# Designing a minibinder against MoeE

A tryptophan on a β-strand is the most distinctive residue of this site on MoeE, a molybdopterin biosynthesis protein from Thermoprotei. A second tryptophan, two helical stretches and a tail complete the surface facing our 86-residue minibinder. Every structure and binding effect described here is computed, not measured.

Target: MIFKLCEKLPPMEEVEKQLRFNENTGCYVIFTGVVRGLTGDGEKVLGLYYEANESLASKVFSKIVEKAKKGIGIHDAVLYHKIGYAKVGEKVMYVGVSARGRAEAFEAIQELVNRIKKEVPIWKKEITESKEYWVGVKE

Starting binder: QSKEEKEKEQLLAKLKALAERYSKKYGVNMTAEENSNGVIVVKVSGEGADDALIEAYLRALELARSKPALRNKMPELLNFYIEEAQ

The two are predicted to dock like this:
């Protein structure tokens, strides 16, 4: 398992190398988060700014991965997340999973991405033409 | 008193109660206090501190999700950390 905060995301090839396999691993899936150019109401996004509580974020992610290993049965998971300023179109997150088969991998990637966005203390400030504000906690 | 101040007082009261309960449950020393800058600081020390801190943090997120004045201010209002032995 890897959790890493990065001022610059590494190349995808590094992420793939760090994702651990075993002799029964049949696939892996990588989710990439990218900065969108518009808000929900159509205002132009100039960029995002990310902060994190690194120690707490690492612990929360580790717990999420532990549950996925026991419940879904994945082999490994990784999270790389950008910190600092990110422009529109920039990649800001990689989430990778390895598993025996595609059913486990697809279920786990959806669960991990959803829980990371909901629970891991990585905070996003949205910077638009008119204002900047921290994005709120989802219901 | 503003809506944000009322909602923050409610969150602090909940976290103080939770700190007492979690200190017993996990065998740790957990506290929740507001500092001079108006930030709620949750500290945990002792064996089991990781689990206690994670659970306290997740409960704070759940509460903040339901409170419009707090949900956009989480990084400014809350600080969670493990206190190193001194």
């Amino acid at each position: 398992m890897i959790f890493k905060l990065c001022e610059k995301l590494p190349p995808m090839e590094e992420v793939e190398k760090q994702l651990r396999f075993n002799e029964n691993t049949g696939c892996y899936v990588i989710f990439t988060g990218v900065v969108r150019g518009l808000t929900g109401d159509g205002e132009k996004v100039l960029g995002l700014y990310y902060e994190a509580n690194e120690s707490l974020a690492s612990k929360v992610f580790s717990k999420i991965v532990e549950k996925a290993k026991k419940g879904i049965g994945i082999h490994d998971a990784v999270l790389y997340h950008k910190i600092g300023y990110a422009k529109v179109g920039e990649k800001v997150m990689y989430v990778g999973v390895s598993a025996r088969g595609r059913a486990e991998a697809f279920e786990a990637i959806q669960e991990l991405v959803n829980r990371i966005k909901k629970e891991v203390p990585i905070w996003k400030k949205e910077i638009t033409e008119s204002k900047e504000y921290w994005v709120g906690v989802k219901e | 008193q503003s809506k944000e101040e009322k909602e923050k007082e409610q969150l602090l009261a909940k976290l103080k109660a939770l700190a007492e309960r979690y200190s017993k449950k996990y065998g740790v020393n957990m506290t929740a206090e507001e500092n001079s800058n108006g930030v709620i600081v949750v500290k945990v020390s002792g064996e089991g501190a990781d689990d206690a801190l994670i659970e306290a943090y997740l409960r704070a997120l759940e509460l903040a999700r339901s409170k419009p004045a707090l949900r956009n201010k989480m990084p400014e209002l809350l600080n969670f950390y493990i206190e190193e032995a001194q």

Each trial makes changes to the running best, which is initially the starting binder.

## Trial 1: L53V + P75V

Binder L53, in helix 2, rests against target L56, while P75, in a loop, lies on target W123 and W134. The binder bearing L53V + P75V is predicted to engage the target far less tightly than the running best does. No reliable pose emerges, so the start stands. Valine's shorter reach at 53 or the loss of proline's rigidity could be responsible.

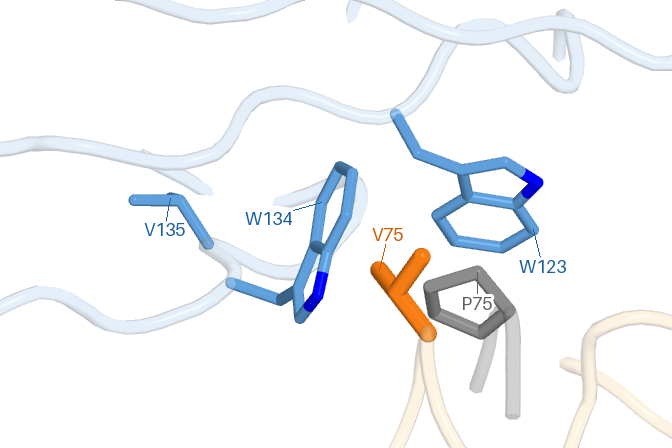
P75V near target W123, W134 and V135, with the old side chain gray, the new one orange and target residues blue. The close-ups each come from a single predicted structure, whose polar contacts are dashed; the text goes by what most predictions agree on, which may be fewer bonds.

## Trial 2: D50W + R71V

Binder D50, in helix 2, forms a salt bridge with target K59, and loop residue R71 makes a backbone-to-backbone hydrogen bond with target V137. As a variant of the running best, D50W + R71V is a weaker predicted binder and is dropped. W50 contacts target S55, L56 and K59, and V71 contacts target G136. This packing apparently cannot repay the lost salt bridge and hydrogen bond.

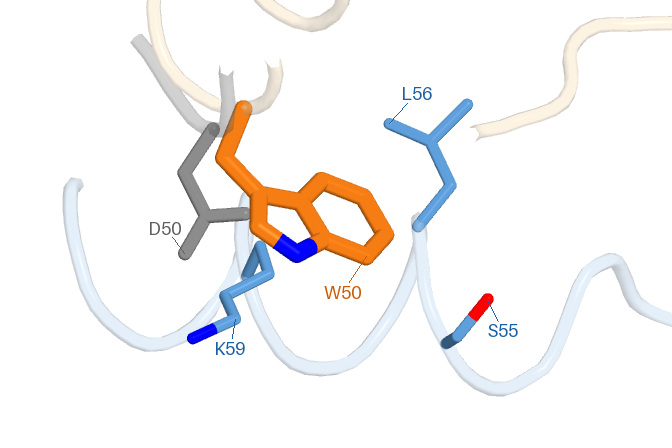
D50W with target S55, L56 and K59.

## Trial 3: P75H + E76K

Binder P75 lies on both target tryptophans, and its loop neighbor E76 leans on target W134. The modelled interface for P75H + E76K is better than that of the running best, and both changes are carried forward.

H75 keeps both tryptophan contacts, while K76 stays on W134 and adds a salt bridge to target E51. Elsewhere, binder D51 pairs with target K63, and binder L61 loses contact with target E119. Replacing a negative charge with a positive one near a glutamate plausibly helps, though histidine may contribute too.

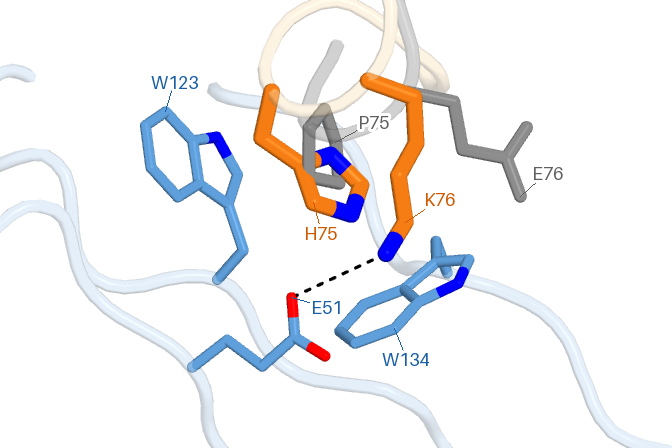
P75H + E76K with target E51, W123 and W134.

## Trial 4: H75P + I82L

Binder H75 sits on the two target tryptophans, and I82, in strand 3, only grazes target K59. Think of H75P + I82L as a downgrade to predicted binding; neither change is kept. Both new residues touch the same partners, and binder L61 regains target E119, so the contacts do not explain the decline. Histidine's aromatic ring may suit the tryptophans better, but I82L is not excluded as the cause.

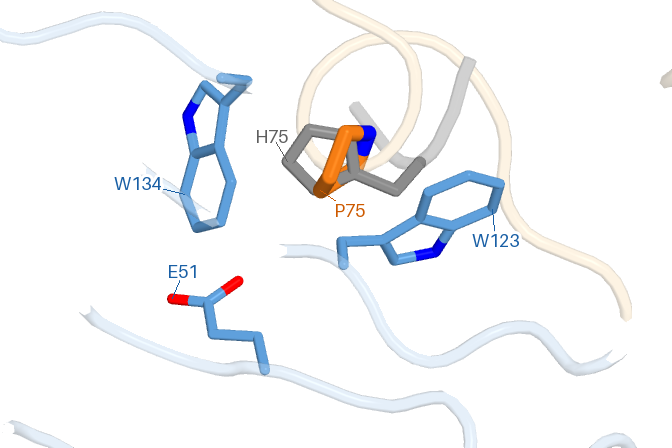
H75P with target E51, W123 and W134.

## Trial 5: H75M + F80M

Binder H75 contacts target W123 and W134. F80, in strand 3, packs against target L56 and hydrogen-bonds through its backbone to target N53. In the H75M + F80M variant, the binder's computed hold on the target is weaker, and the pair is discarded. M75 reaches target E51 and W123 but misses W134, while M80 merely brushes N53. Flexible chains seem to be poor substitutes for one or both rings.

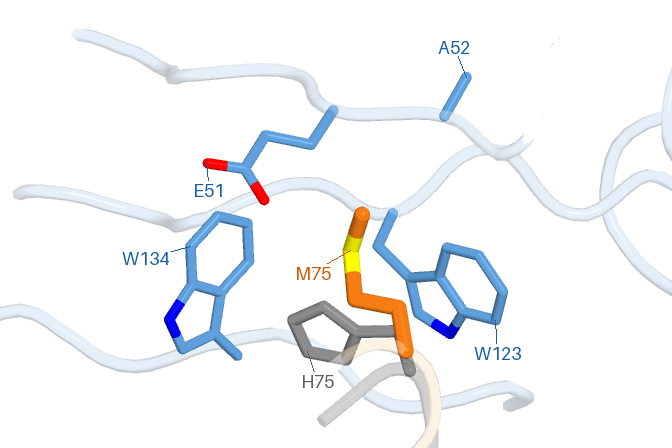
H75M with target E51, A52, W123 and W134.

## Trial 6: Y57Q + K76D

Binder Y57, in helix 2, nestles among target L56, V60, E119 and P121 and hydrogen-bonds to the E119 backbone. Binder K76 pairs with target E51 and touches W134. The binder bearing Y57Q + K76D is expected to engage the target far less tightly than the running best does, and is set aside. Its placement is uncertain. Losing a large ring from a mostly nonpolar patch could be costly, as could putting an acid beside E51.

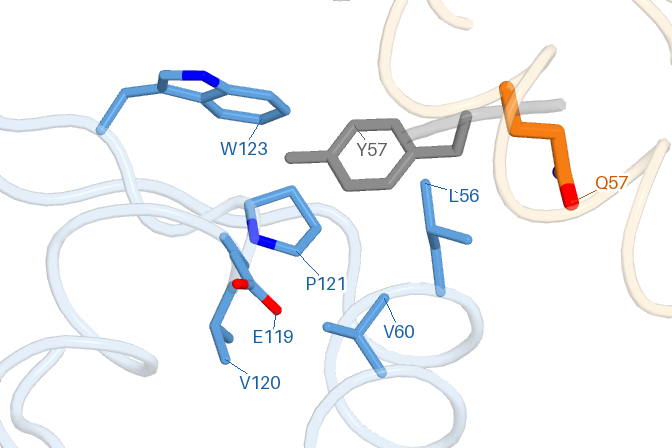
Y57Q with target L56, V60, E119, V120, P121 and W123.

## Trial 7: N72V + I82V

Binder N72, in the loop, touches target G136 and hydrogen-bonds to its backbone, while I82 skims target K59. As a variant of the running best, N72V + I82V is a stronger predicted binder and takes its place.

Both valines make only marginal contact, V72 with target W134, V135 and G136, and V82 with K59. The gains lie elsewhere: binder R65 and R71 add hydrogen bonds to the backbones of target K138 and V137, respectively, and binder L61 recovers target E119. The benefit may therefore be indirect, through how the binder settles against the target's tail.

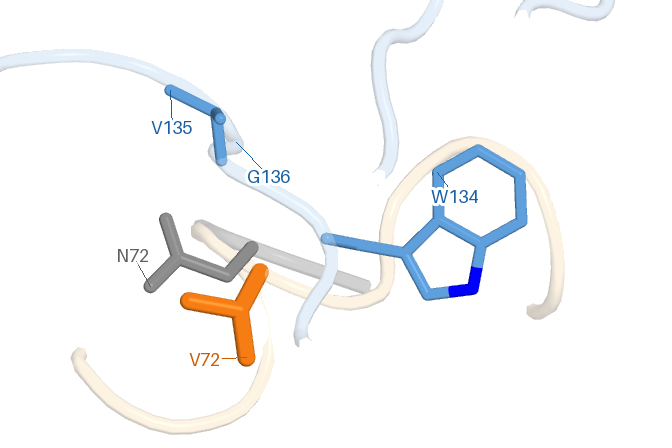
N72V with target W134, V135 and G136.

## Trial 8: L53Y + K76R

Binder L53 meets target L56, and K76 bridges to target E51 while lying on W134. The modelled interface for L53Y + K76R is far worse than that of the running best, which stays. No dependable binding arrangement is found. Since arginine preserves the charge, tyrosine's bulk is a natural suspect, although arginine's broader tip could also fit badly.

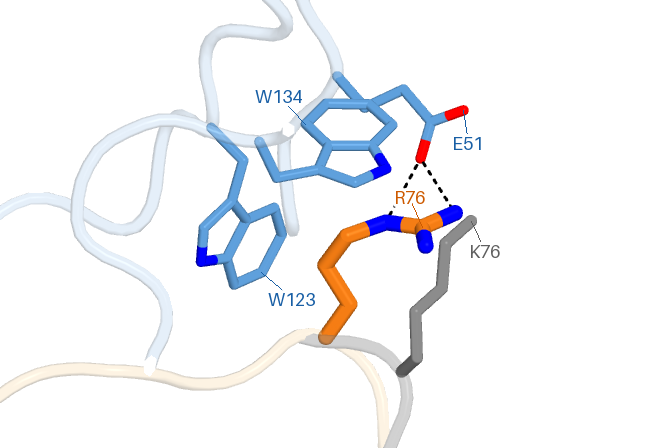
K76R with target E51, W123 and W134.

## Trial 9: I54T + E55D

In helix 2, binder I54 packs against target K59. Binder E55, salt-bridged to target K63 at the start, now hardly reaches it. Think of I54T + E55D as a large downgrade to predicted binding; it is not kept. The complex has no well-defined pose. Threonine offers less nonpolar surface to the lysine's hydrocarbon stem, and aspartate favors helices less than glutamate does, so either might matter.

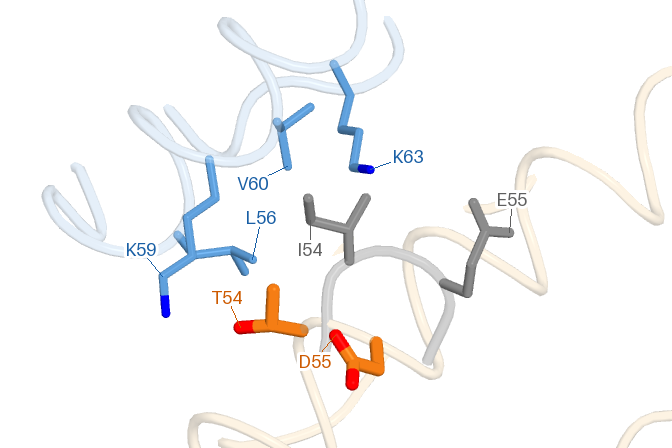
I54T + E55D with target L56, K59, V60 and K63.

## Trial 10: Y57H + V72N

Binder Y57 contacts target L56, V60, E119 and P121, while V72 lightly touches target W134 through G136. In the Y57H + V72N variant, the binder's predicted hold on the target is weaker, so the running best remains.

H57 keeps L56, P121 and the hydrogen bond to the E119 backbone, but loses packing against V60 and E119. N72 restores its bond to G136, while binder R71 loses the extra bond to target V137. The smaller ring probably fills its patch less well, though the loop change may share the cost.

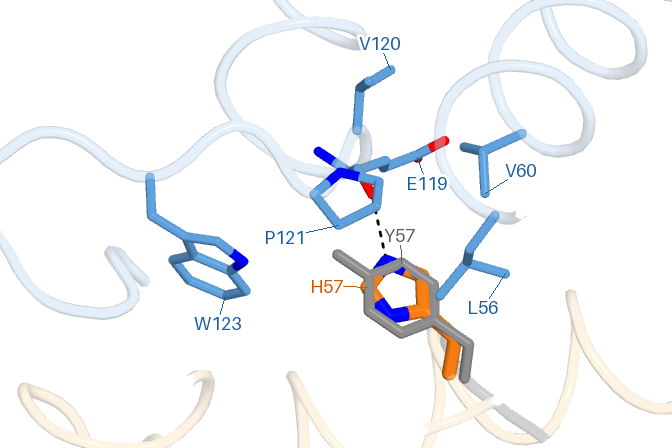
Y57H with target L56, V60, E119, V120, P121 and W123.

## Trial 11: D51S + E55K

Binder D51, in helix 2, forms a salt bridge with target K63, which binder E55 just brushes. The binder bearing D51S + E55K is predicted to engage the target far less tightly than the running best does, and is dropped. It cannot be placed with confidence. Together the changes remove two acids and put a positive charge near K63, likely turning attraction into repulsion.

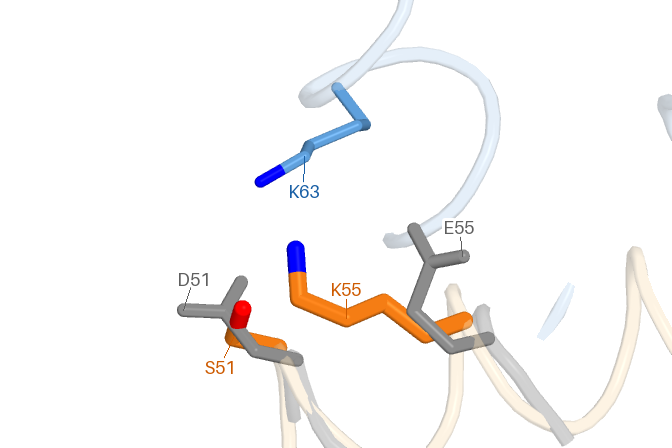
D51S + E55K with target K63, the variant laid onto the earlier design's pose.

## Trial 12: V72L + M74S

Binder V72 sits at the fringe of the interface, while loop residue M74 packs against target W123 and V137. As a variant of the running best, V72L + M74S is a far weaker predicted binder and is not retained.

L72 remains peripheral, but S74 has no lasting target contact. Binder D51 also loses its salt bridge, and binder R65 loses its bond to target K138 and its contact with E139. The likeliest explanation is that serine is too small and polar to fill methionine's place.

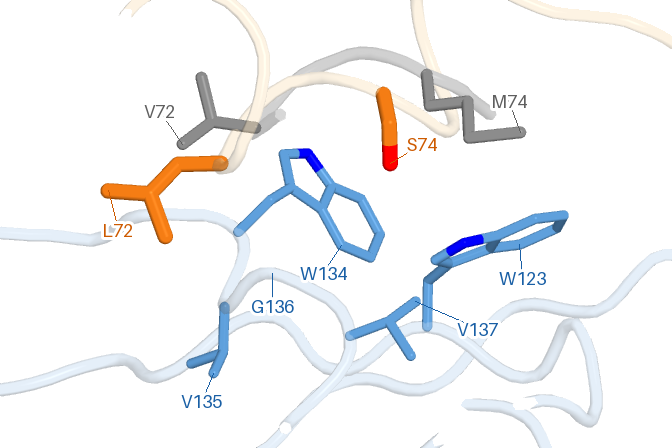
V72L + M74S with target W123, W134, V135, G136 and V137.

## Trial 13: R71I + F80Y

Binder R71 lies against target V137 and hydrogen-bonds to its backbone, while F80 contacts target N53 and L56. The modelled interface for R71I + F80Y is far worse than that of the running best, and both changes are discarded. No trustworthy pose results. Isoleucine lacks arginine's hydrogen-bonding tip and, like valine earlier, branches close to the backbone, which may disturb the loop. Tyrosine's hydroxyl could also be unwelcome.

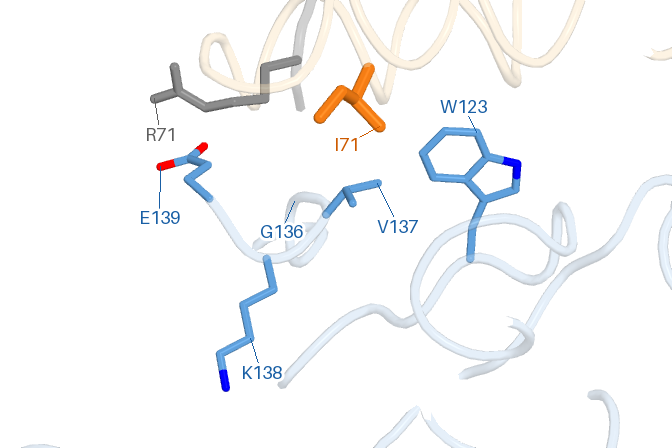
R71I with target W123, G136, V137, K138 and E139.

## Trial 14: H75P + K76E

Binder H75 now touches target E51 as well as both tryptophans, and K76 contacts E51 and W134. Think of H75P + K76E as a large downgrade to predicted binding; the running best stands. The binder shifts, neither new residue holds a contact, and binder R71 lets go of target V137. This reversal of trial 3 supports the value of the histidine and lysine together, without separating their contributions.

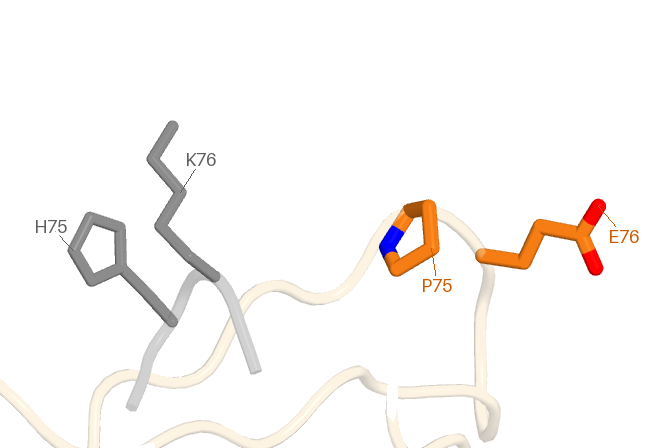
H75P + K76E, with the old binder laid onto the new pose and no target residue close enough to draw.

## Trial 15: A64V + V72S

Binder A64, in helix 2, makes no consistent target contact, and V72 only skirts target W134 through G136. In the A64V + V72S variant, the binder's computed hold on the target is stronger, making it the running best. V64 reaches target V137, while S72 stays marginal and binder R71 again loses its extra hydrogen bond. The added nonpolar packing is the most plausible gain, though it is not tested alone.

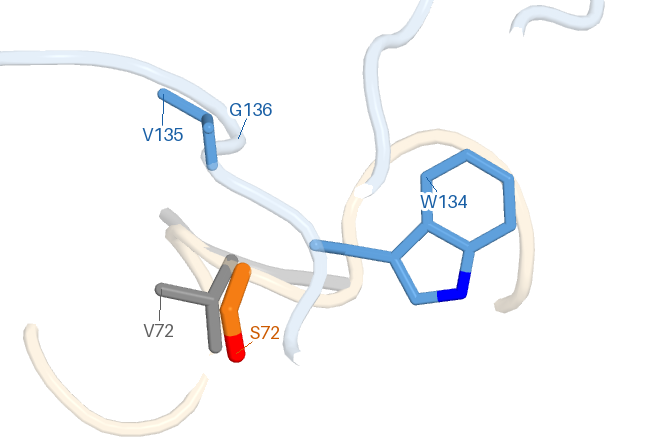
V72S with target W134, V135 and G136.

## Trial 16: L58V + N79E

Binder L58, in helix 2, rests on target E119, and N79, in strand 3, grazes target N53. The binder bearing L58V + N79E is expected to engage the target less tightly than the running best does, and is dropped. Neither new residue maintains contact, and binder F80 loses its backbone bond to N53. Valine is probably too short, and glutamate may unsettle the strand.

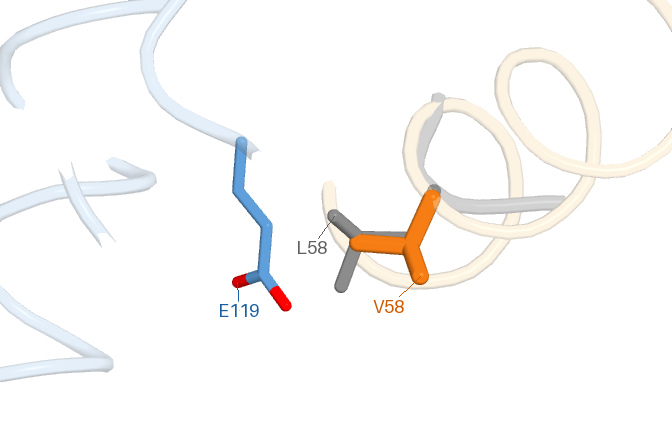
L58V with target E119.

## What this target wants from a binder

The best design overall comes from trial 15 and carries A64V + N72S + P75H + E76K + I82V. Its predicted binding is far better than the start's, with a confidently modelled interface.

Final binder: QSKEEKEKEQLLAKLKALAERYSKKYGVNMTAEENSNGVIVVKVSGEGADDALIEAYLRALELVRSKPALRSKMHKLLNFYVEEAQ

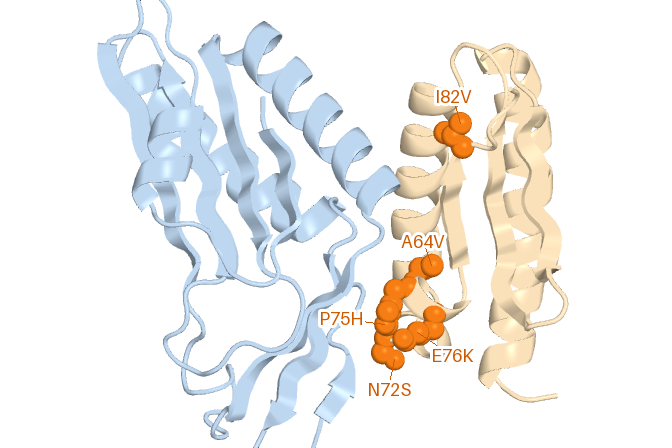
The whole final complex, target pale blue and binder pale orange, with side chains that differ from the start as orange spheres.

Because changes come in pairs, preferences at single positions are inferences. Along binder helix 2, the predictions favor acids at 50 and 51, facing target K59 and K63, and a large aromatic residue, Y57, against target L56, V60 and P121. Aliphatic L53, I54, L58 and L61 supply the surrounding packing, and V64 extends it to target V137.

At the target's tail, they favor binder R65 and R71, which hydrogen-bond to the backbone. Beside the tryptophans, they favor a long nonpolar side chain at 74, histidine at 75 and lysine at 76, paired with target E51. In strand 3, binder F80 holds target N53 and L56. Binder positions 72 and 82 contribute little direct contact.

The predictions argue against putting acid near target E51 or positive charge near target K63, shrinking the packing residues at binder 53, 54, 57, 58 and 74, replacing R71 with a branched side chain, or adding aromatic bulk at 50 or 53.